# A nanobody against Sinomonas alkylmercury lyase

Target, alkylmercury lyase from Sinomonas (possibly one domain of it): MRFPPTIHVLYIEDCPNWEGALRLARDAAWSAGAAEVDVLATEVSTPQQAAQLGFAGSPTILVAGRDPFPGVRSPALKCRVFQTSGGPSGLPDRGQLVQAIRTAIAA

Starting nanobody: EVQLVESGGGLVQAGGSLRLFCAASGFTVSRYWMAWLRQAPGKRREWVALIITDGDTYYADSVKDRFTISRDNAKNTVSLQMNSLKPEDTAIYFCARWEYTGPTLWGQGTQVTVSS

Structure prediction before any mutation:
């Protein structure tokens, strides 16, 4: 039996959007057929923790331990801006997240 | 009740400058991503500039290097310095609170008219 992938939202409280990222991750998991997976959230409070967890700015959404979105890992405790066709965004593209989860399920 | 009130618009000749102001009430601007948007006659509203909570700023290509967004946390205001104005900058300018992927609250706007 394969377990569904872990979805992990890394955040810092001073950056907004992390609660929206949790809702997005849960919605994307449902759409990908992984509705039973729990979405985990971890506050990142030190640069060392950020490096260890693969933080790339708040929010970082890890699917099976990997960040599916373009970006550079950084120990800096800063907000993340996702580049979208409509301009800067505080959340990643929903469809790309759904597809990343589907890919992880198939693996 | 949360509100955003824009001011500072007006008529200016091409090549001139204006500074727009946005006064926020009912919330603290430094806790949100804040933006300026604009809407020219017959066109859709477009984002112009964004300042995020950590102080980083972002600009649409059409205004980069001419416009500067800034935040005054003590006065709870956001401003937009507009230099080297062009007739195509003519628009109603809106200050907006930005949540997630876009604006969720904005004011009534202030008219900027750039004459040739």
């Amino acid at each position: 039996m394969r377990f569904p992938p872990t979805i992990h939202v890394l955040y810092i409280e001073d950056c907004p959007n992390w609660e929206g990222a949790l809702r997005l991750a849960r919605d994307a998991a449902w759409s990908a057929g992984a509705a039973e997976v729990d979405v985990l959230a971890t506050e990142v409070s030190t640069p060392q923790q950020a490096a260890q967890l693969g933080f790339a700015g708040s929010p970082t959404i890890l699917v099976a331990g990997r960040d599916p979105f373009p970006g550079v890992r950084s120990p800096a405790l800063k907000c993340r801006v996702f580049q979208t066709s409509g301009g800067p965004s505080g959340l990643p593209d929903r469809g790309q997240l759904v597809q990343a989860i589907r890919t992880a399920i198939a693996a | 009740e949360v509100q955003l009130v824009e001011s500072g618009g007006g008529l200016v000749q091409a090549g001139g400058s204006l500074r727009l102001f946005c006064a926020a009430s009912g919330f603290t601007v430094s806790r949100y991503w804040m933006a300026w948007l604009r809407q020219a006659p017959g066109k859709r509203r477009e984002w112009v500039a964004l300042i995020i909570t950590d102080g980083d700023t972002y600009y649409a290509d059409s205004v980069k290097d001419r416009f500067t967004i800034s935040r005054d946390n003590a006065k709870n205001t956001v401003s937009l310095q507009m230099n080297s104005l062009k007739p195509e900058d003519t628009a109603i300018y809106f200050c907006a609170r930005w949540e997630y992927t876009g604006p969720t609250l904005w004011g009534q706007g202030t008219q900027v008219t750039v004459s040739s």

The site on the target consists mostly of loops: Asp14 to Pro16, Lys78 to Val81, and Gly87 to Leu91. Helical residues Asn17, Gly20 and Arg23 complete it. The nanobody meets this surface with all three CDRs and framework Trp47, which rests on target Pro88. Numbering is sequential along each chain and follows no antibody scheme.

Every structure and binding outcome here is computed, and none is measured. Each design mutates the current lead, initially the starting nanobody, and is compared with it.

## The CDR1 and CDR2 face

W33L replaces the CDR1 tryptophan that packs against target Pro16, Val81, Ser89 and Gly90. The variant is predicted to bind far worse than the current lead. It yields no reliable model of the complex. The broad indole ring spans several target loops, and leucine is probably too small to do the same.

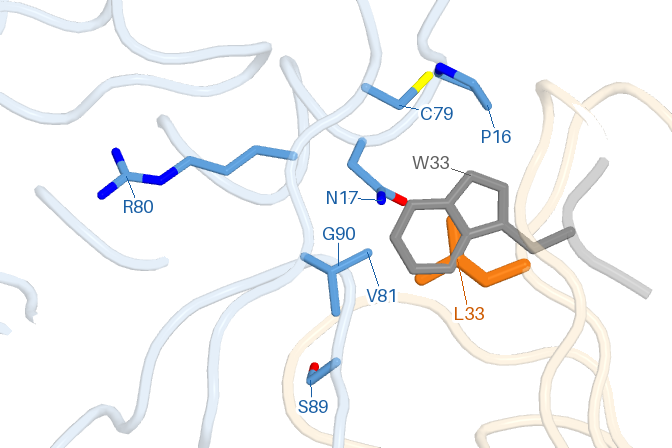
W33L near target Pro16, Val81, Ser89 and Gly90, with the old side chain gray, the new one orange and target residues blue. Each close-up shows one of several predicted models, with close polar atoms joined by dashes; the text follows the consensus of the predictions, so the two can differ.

L50N changes the CDR2 leucine that lies against target Pro88. Once it is introduced, the predicted interaction weakens sharply. The nanobody cannot be placed with confidence, perhaps because a polar amide, though close to leucine in size, is a poor partner for the nonpolar proline ring.

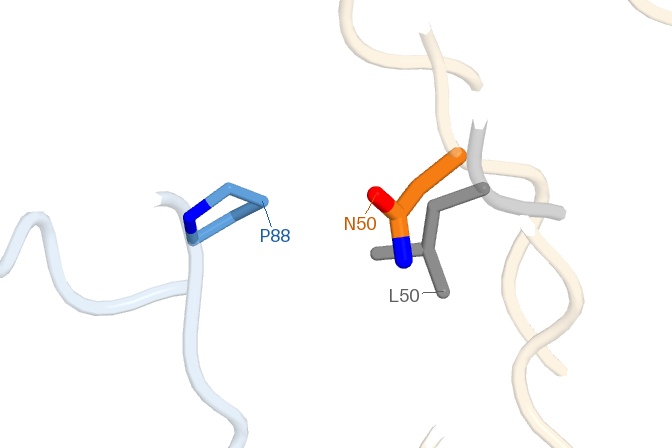
L50N beside target Pro88.

D54G+D56N removes two CDR2 carboxylates: Asp54 hydrogen-bonds to the backbone of target Cys79, and Asp56 forms a salt bridge with target Lys78. With both mutations included, the binder is expected to underperform the current lead by a wide margin. Its placement is uncertain. Glycine has no side chain for the hydrogen bond and asparagine no charge for the salt bridge, but this design cannot separate the two effects.

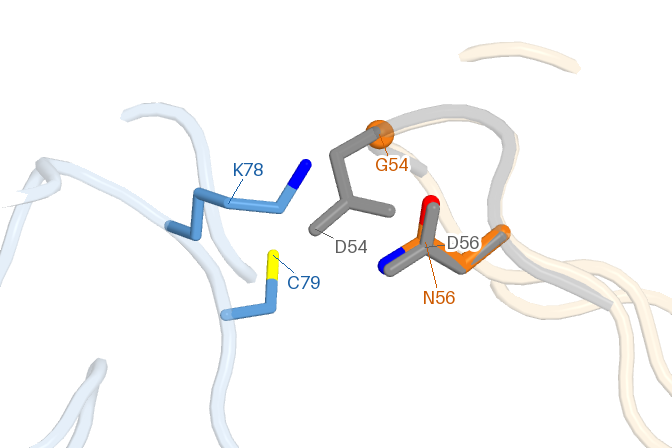
D54G+D56N, laid onto the earlier design's pose, with target Lys78 and Cys79.

L50S puts a small hydroxyl side chain in place of the leucine on target Pro88. Given this mutation, the variant is expected to fall far short of the current lead. Again no dependable pose emerges. Serine and asparagine differ in size but both give up nonpolar surface, which suggests that this contact relies on it.

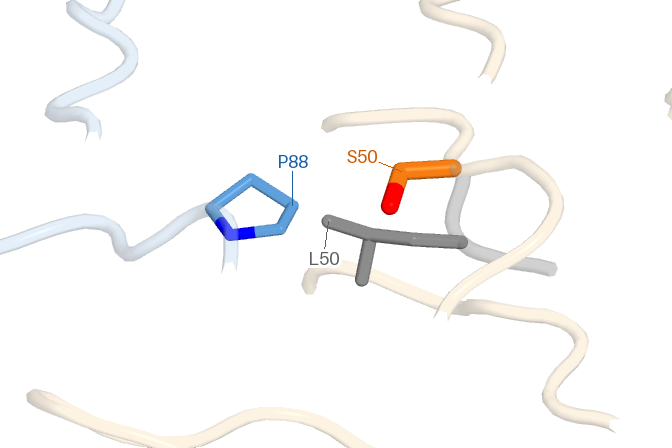
L50S beside target Pro88.

## The edges of the site

Y100R alters CDR3, where Tyr100 packs on target Asn17, Gly20 and Leu91, hydrogen-bonds to target Arg23, and uses its backbone to bond with target Asn17 and Gly90. This variant is predicted to bind worse. The model does not settle on a pose. A long, positive side chain next to target Arg23 may be repelled by it.

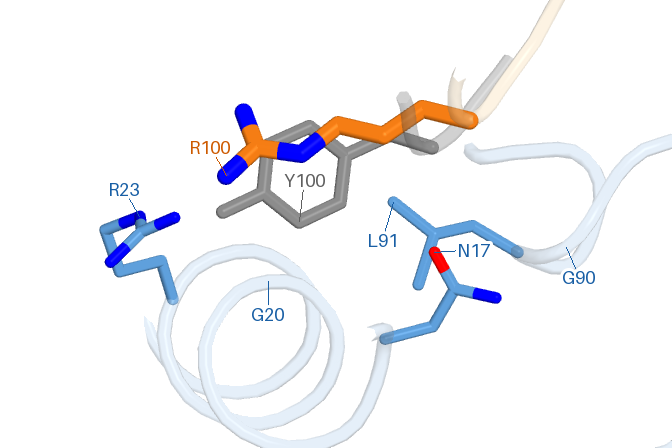
Y100R with target Asn17, Gly20, Arg23, Gly90 and Leu91.

T53I exchanges the CDR2 threonine on target Pro16 for a larger, nonpolar residue. With it in place, the modelled interaction weakens. Ile53 makes no steady contact, and the losses spread: binder Trp33 leaves target Pro16, while binder Tyr100 loses its backbone bond to target Asn17 and its packing on target Gly20. The extra bulk or the missing hydroxyl may shift how the nanobody sits.

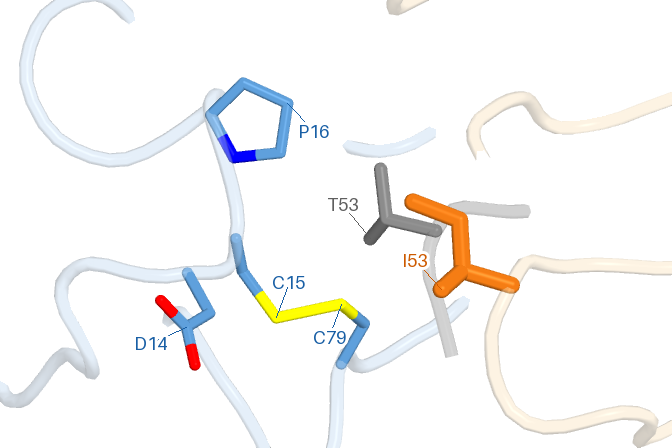
T53I with target Asp14, Cys15, Pro16 and Cys79.

D56E lengthens the CDR2 acid that pairs with target Lys78. With this mutation, the binder is predicted to track the current lead closely. Glu56 keeps the salt bridge and also packs on the lysine, while binder Thr53 loses touch with target Pro16. A flexible lysine can probably accommodate either acid. The lead keeps Asp56.

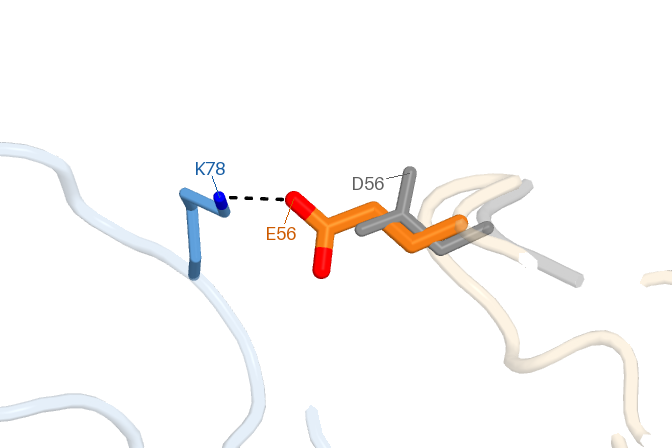
D56E beside target Lys78.

R31Q+Y58H changes CDR1 Arg31, which has no steady target contact, and CDR2 Tyr58, which packs on target Val81. The pair is expected to fall short of the current lead in binding. No convincing pose is found. Histidine may cover the valine less well than tyrosine does, but the mutation at position 31 could also contribute.

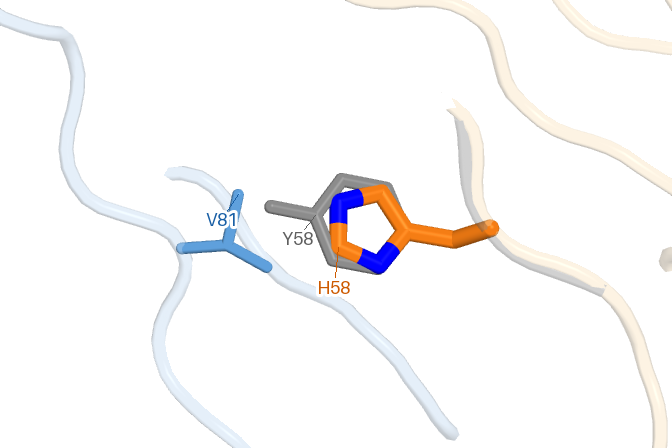
Y58H, laid onto the earlier design's pose, beside target Val81.

R31N changes that same arginine alone, at a position with no lasting hold on the target. The resulting design is predicted to bind worse. Asn31 makes no steady contact either, and binder Thr53 comes away from target Pro16. The contacts do not readily explain the result, which is further reason not to blame Y58H alone for the previous one.

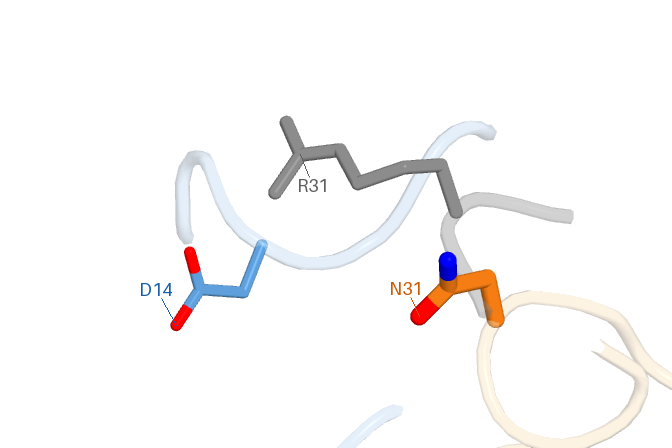
R31N near target Asp14.

## Around target Val81, Leu91 and Lys78

I52G removes the CDR2 side chain that packs on target Val81. Once it is introduced, the predicted interaction weakens greatly. The complex has no trustworthy pose. Glycine probably leaves a gap in the nonpolar contact and may also loosen the loop that carries binder Asp54 and Asp56.

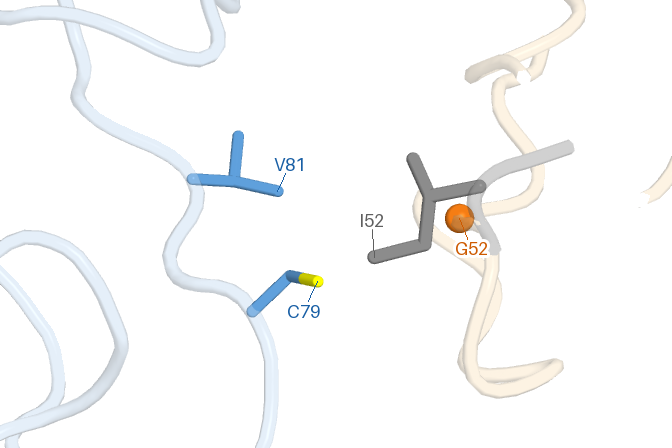
I52G with target Cys79 and Val81.

T101N replaces the CDR3 threonine that packs on target Leu91. Carrying this mutation, the binder is expected to underperform the current lead. Its position on the target is uncertain. Threonine's branched side chain offers the leucine a methyl group, and asparagine may be too polar to stand in for it.

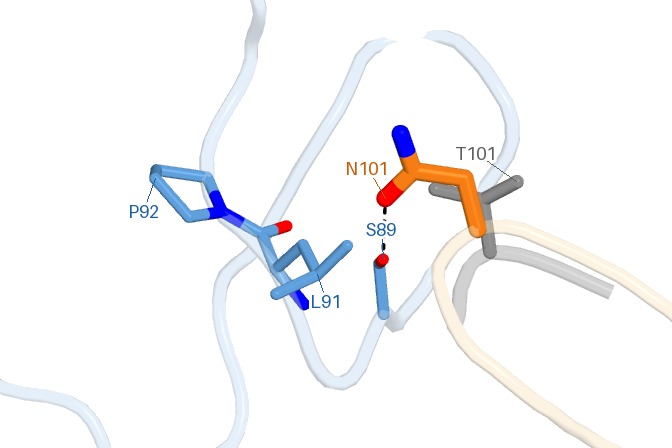
T101N with target Ser89, Leu91 and Pro92.

I52V shortens the isoleucine on target Val81 by one carbon. Given this mutation, the variant is expected to surpass the current lead in binding. Val52 itself only grazes target Cys79 and Val81, but binder Trp33 and Asp54 now pack on target Cys79, and binder Thr53 gains a hydrogen bond to the backbone of target Asp14. A slightly smaller side chain may let its neighbors settle closer while still filling space that glycine leaves empty. This design becomes the current lead.

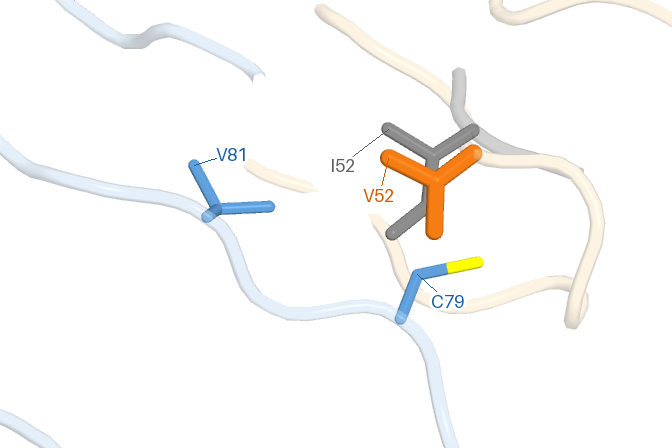
I52V with target Cys79 and Val81.

D56W, made on the lead that now carries Val52, swaps the acid paired with target Lys78 for a large aromatic residue. The variant is predicted to bind far worse. Trp56 packs on the lysine, but the salt bridge is gone, as are the contacts of binder Thr53 with target Pro16 and binder Thr101 with target Leu91. Since glutamate is tolerated here, the likely causes are the lost charge and the added bulk.

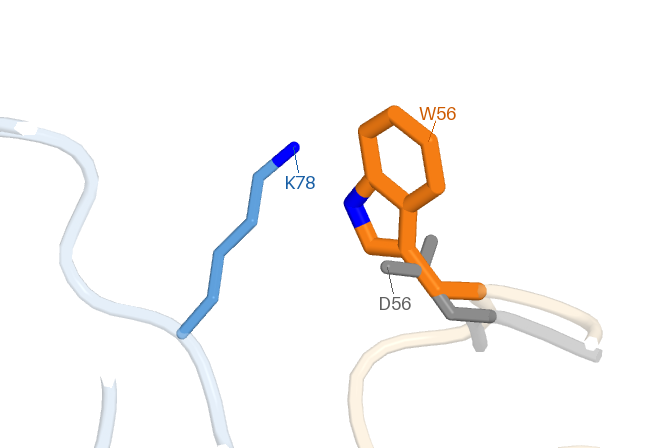
D56W beside target Lys78.

## CDR3 and the target Cys79 loop

W98I+Y100D replaces two CDR3 aromatics. Trp98 only brushes target Pro88, whereas Tyr100 contacts target Asn17, Gly20, Arg23, Gly90 and Leu91. Once both are introduced, the predicted interaction strengthens. Ile98 has no steady contact. Asp100 gives up the packing on target Asn17 and Gly20, keeps the backbone bonds and the target Leu91 contact, and forms a salt bridge with target Arg23. Binder Trp33 also gains target Arg80, and binder Leu50 gains target Val81. A less bulky CDR3 may allow a closer fit, though neither mutation can be credited alone. Both pass into the current lead.

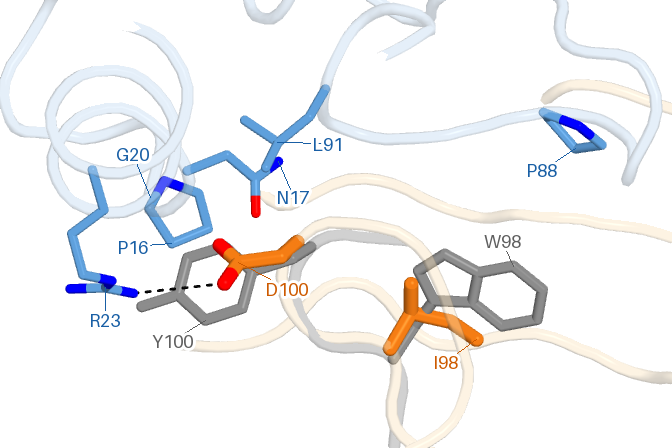
W98I+Y100D with target Pro16, Asn17, Gly20, Arg23, Pro88 and Leu91.

D100G+T101G strips two CDR3 side chains that pack on target Leu91, one of which, Asp100, also pairs with target Arg23. With these mutations included, the binder is expected to trail the current lead badly. Gly100 retains the backbone bonds to target Asn17 and Gly90, and Gly101 adds one to target Ser89, but the salt bridge and the leucine packing disappear. Backbone bonds alone seem insufficient, and adjacent glycines may make the loop costlier to order.

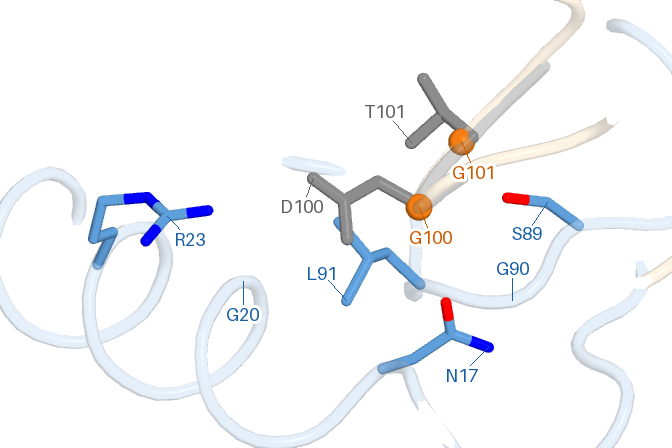
D100G+T101G with target Asn17, Arg23, Ser89, Gly90 and Leu91.

D54S changes the CDR2 aspartate that, in the current lead, packs on target Lys78 and Cys79 and bonds to the Cys79 backbone. Given this mutation, the variant is expected to fall well short of the lead. No reliable pose results. Serine can form hydrogen bonds, but it probably lacks the reach or the negative charge that suits this spot beside the lysine.

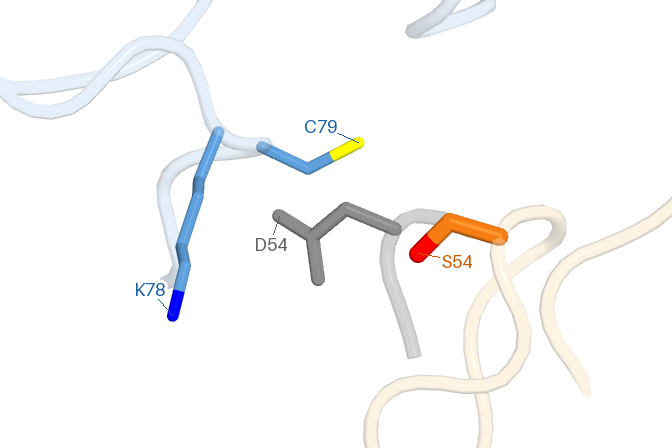
D54S with target Lys78 and Cys79.

D100N neutralizes the CDR3 aspartate that pairs with target Arg23, packs on target Leu91 and makes backbone bonds to target Asn17 and Gly90. This variant is predicted to bind better. Asn100 keeps the backbone bonds and the leucine contact, and loses the salt bridge, which is therefore apparently dispensable. The contacts do not explain the gain, although a neutral amide may be easier to shield from water than a carboxylate. This design becomes the current lead.

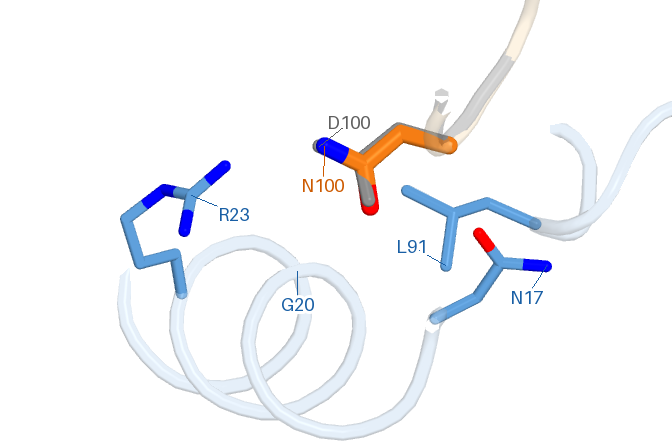
D100N with target Asn17, Gly20, Arg23 and Leu91.

L50Y+D54R enlarges two CDR2 residues: Leu50, which packs on target Val81 and Pro88, and Asp54, which holds target Lys78 and Cys79. Once they are introduced, the modelled interaction weakens sharply. The nanobody has no well-defined placement. Tyrosine may crowd the leucine's space and arginine brings positive charge near target Lys78, but their shares of the loss are unknown.

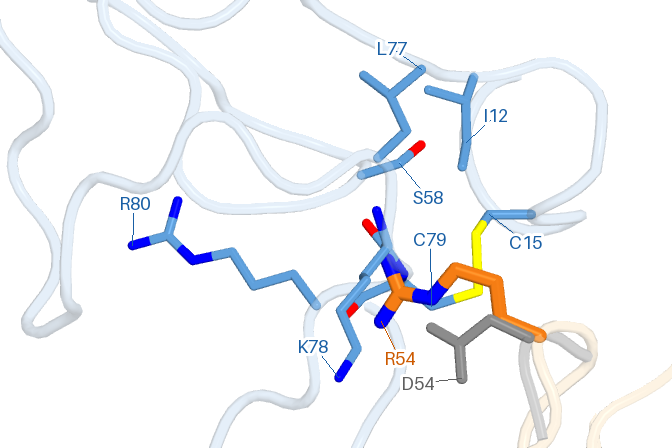
D54R, laid onto the earlier design's pose, with target residues including Lys78, Cys79 and Arg80.

## The whole interface

The best design carries I52V+W98I+Y100N relative to the start. It is predicted to bind far better than the starting nanobody, and its interface is modelled with confidence.

Final nanobody: EVQLVESGGGLVQAGGSLRLFCAASGFTVSRYWMAWLRQAPGKRREWVALIVTDGDTYYADSVKDRFTISRDNAKNTVSLQMNSLKPEDTAIYFCARIENTGPTLWGQGTQVTVSS

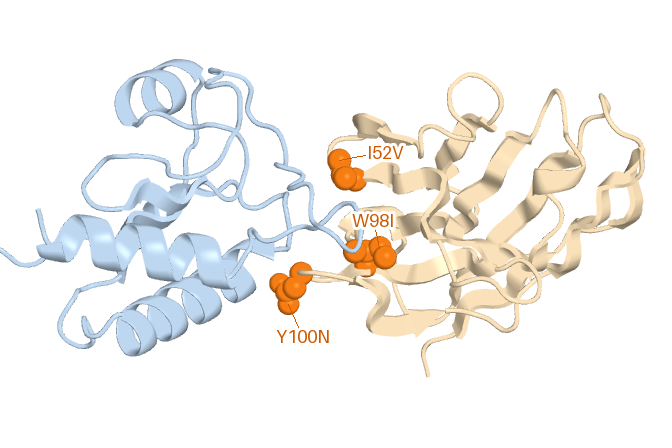
The final complex, with the target pale blue, the binder pale orange and side chains that differ from the start as orange spheres.

The predictions favor a nonpolar center. Binder Trp33 supplies a broad ring across target Pro16, Cys79 to Val81, Ser89 and Gly90, and binder Leu50 covers target Val81 and Pro88. Binder Trp47 and Tyr58 flank them, although the first is untested and the second is changed only in a pair. Position 52 does best with valine, which is compact but still nonpolar.

Facing target Lys78 and Cys79, the models prefer acids: aspartate at binder position 54, and aspartate or glutamate at 56. Threonine suits position 53, beside target Asp14 and Pro16, and position 101, against target Leu91. At position 100 they favor asparagine, tested alongside Ile98, which keeps the backbone bonds to target Asn17 and Gly90 and packs on target Leu91 without needing a salt bridge to target Arg23.

The predictions argue against shrinking binder Trp33, making position 50 polar, using glycine at 52 or at both 100 and 101, adding much bulk at 53 or 56, and placing positive charge near target Arg23 or, less certainly, Lys78. They also favor keeping binder Arg31, even though it makes no steady contact with the target.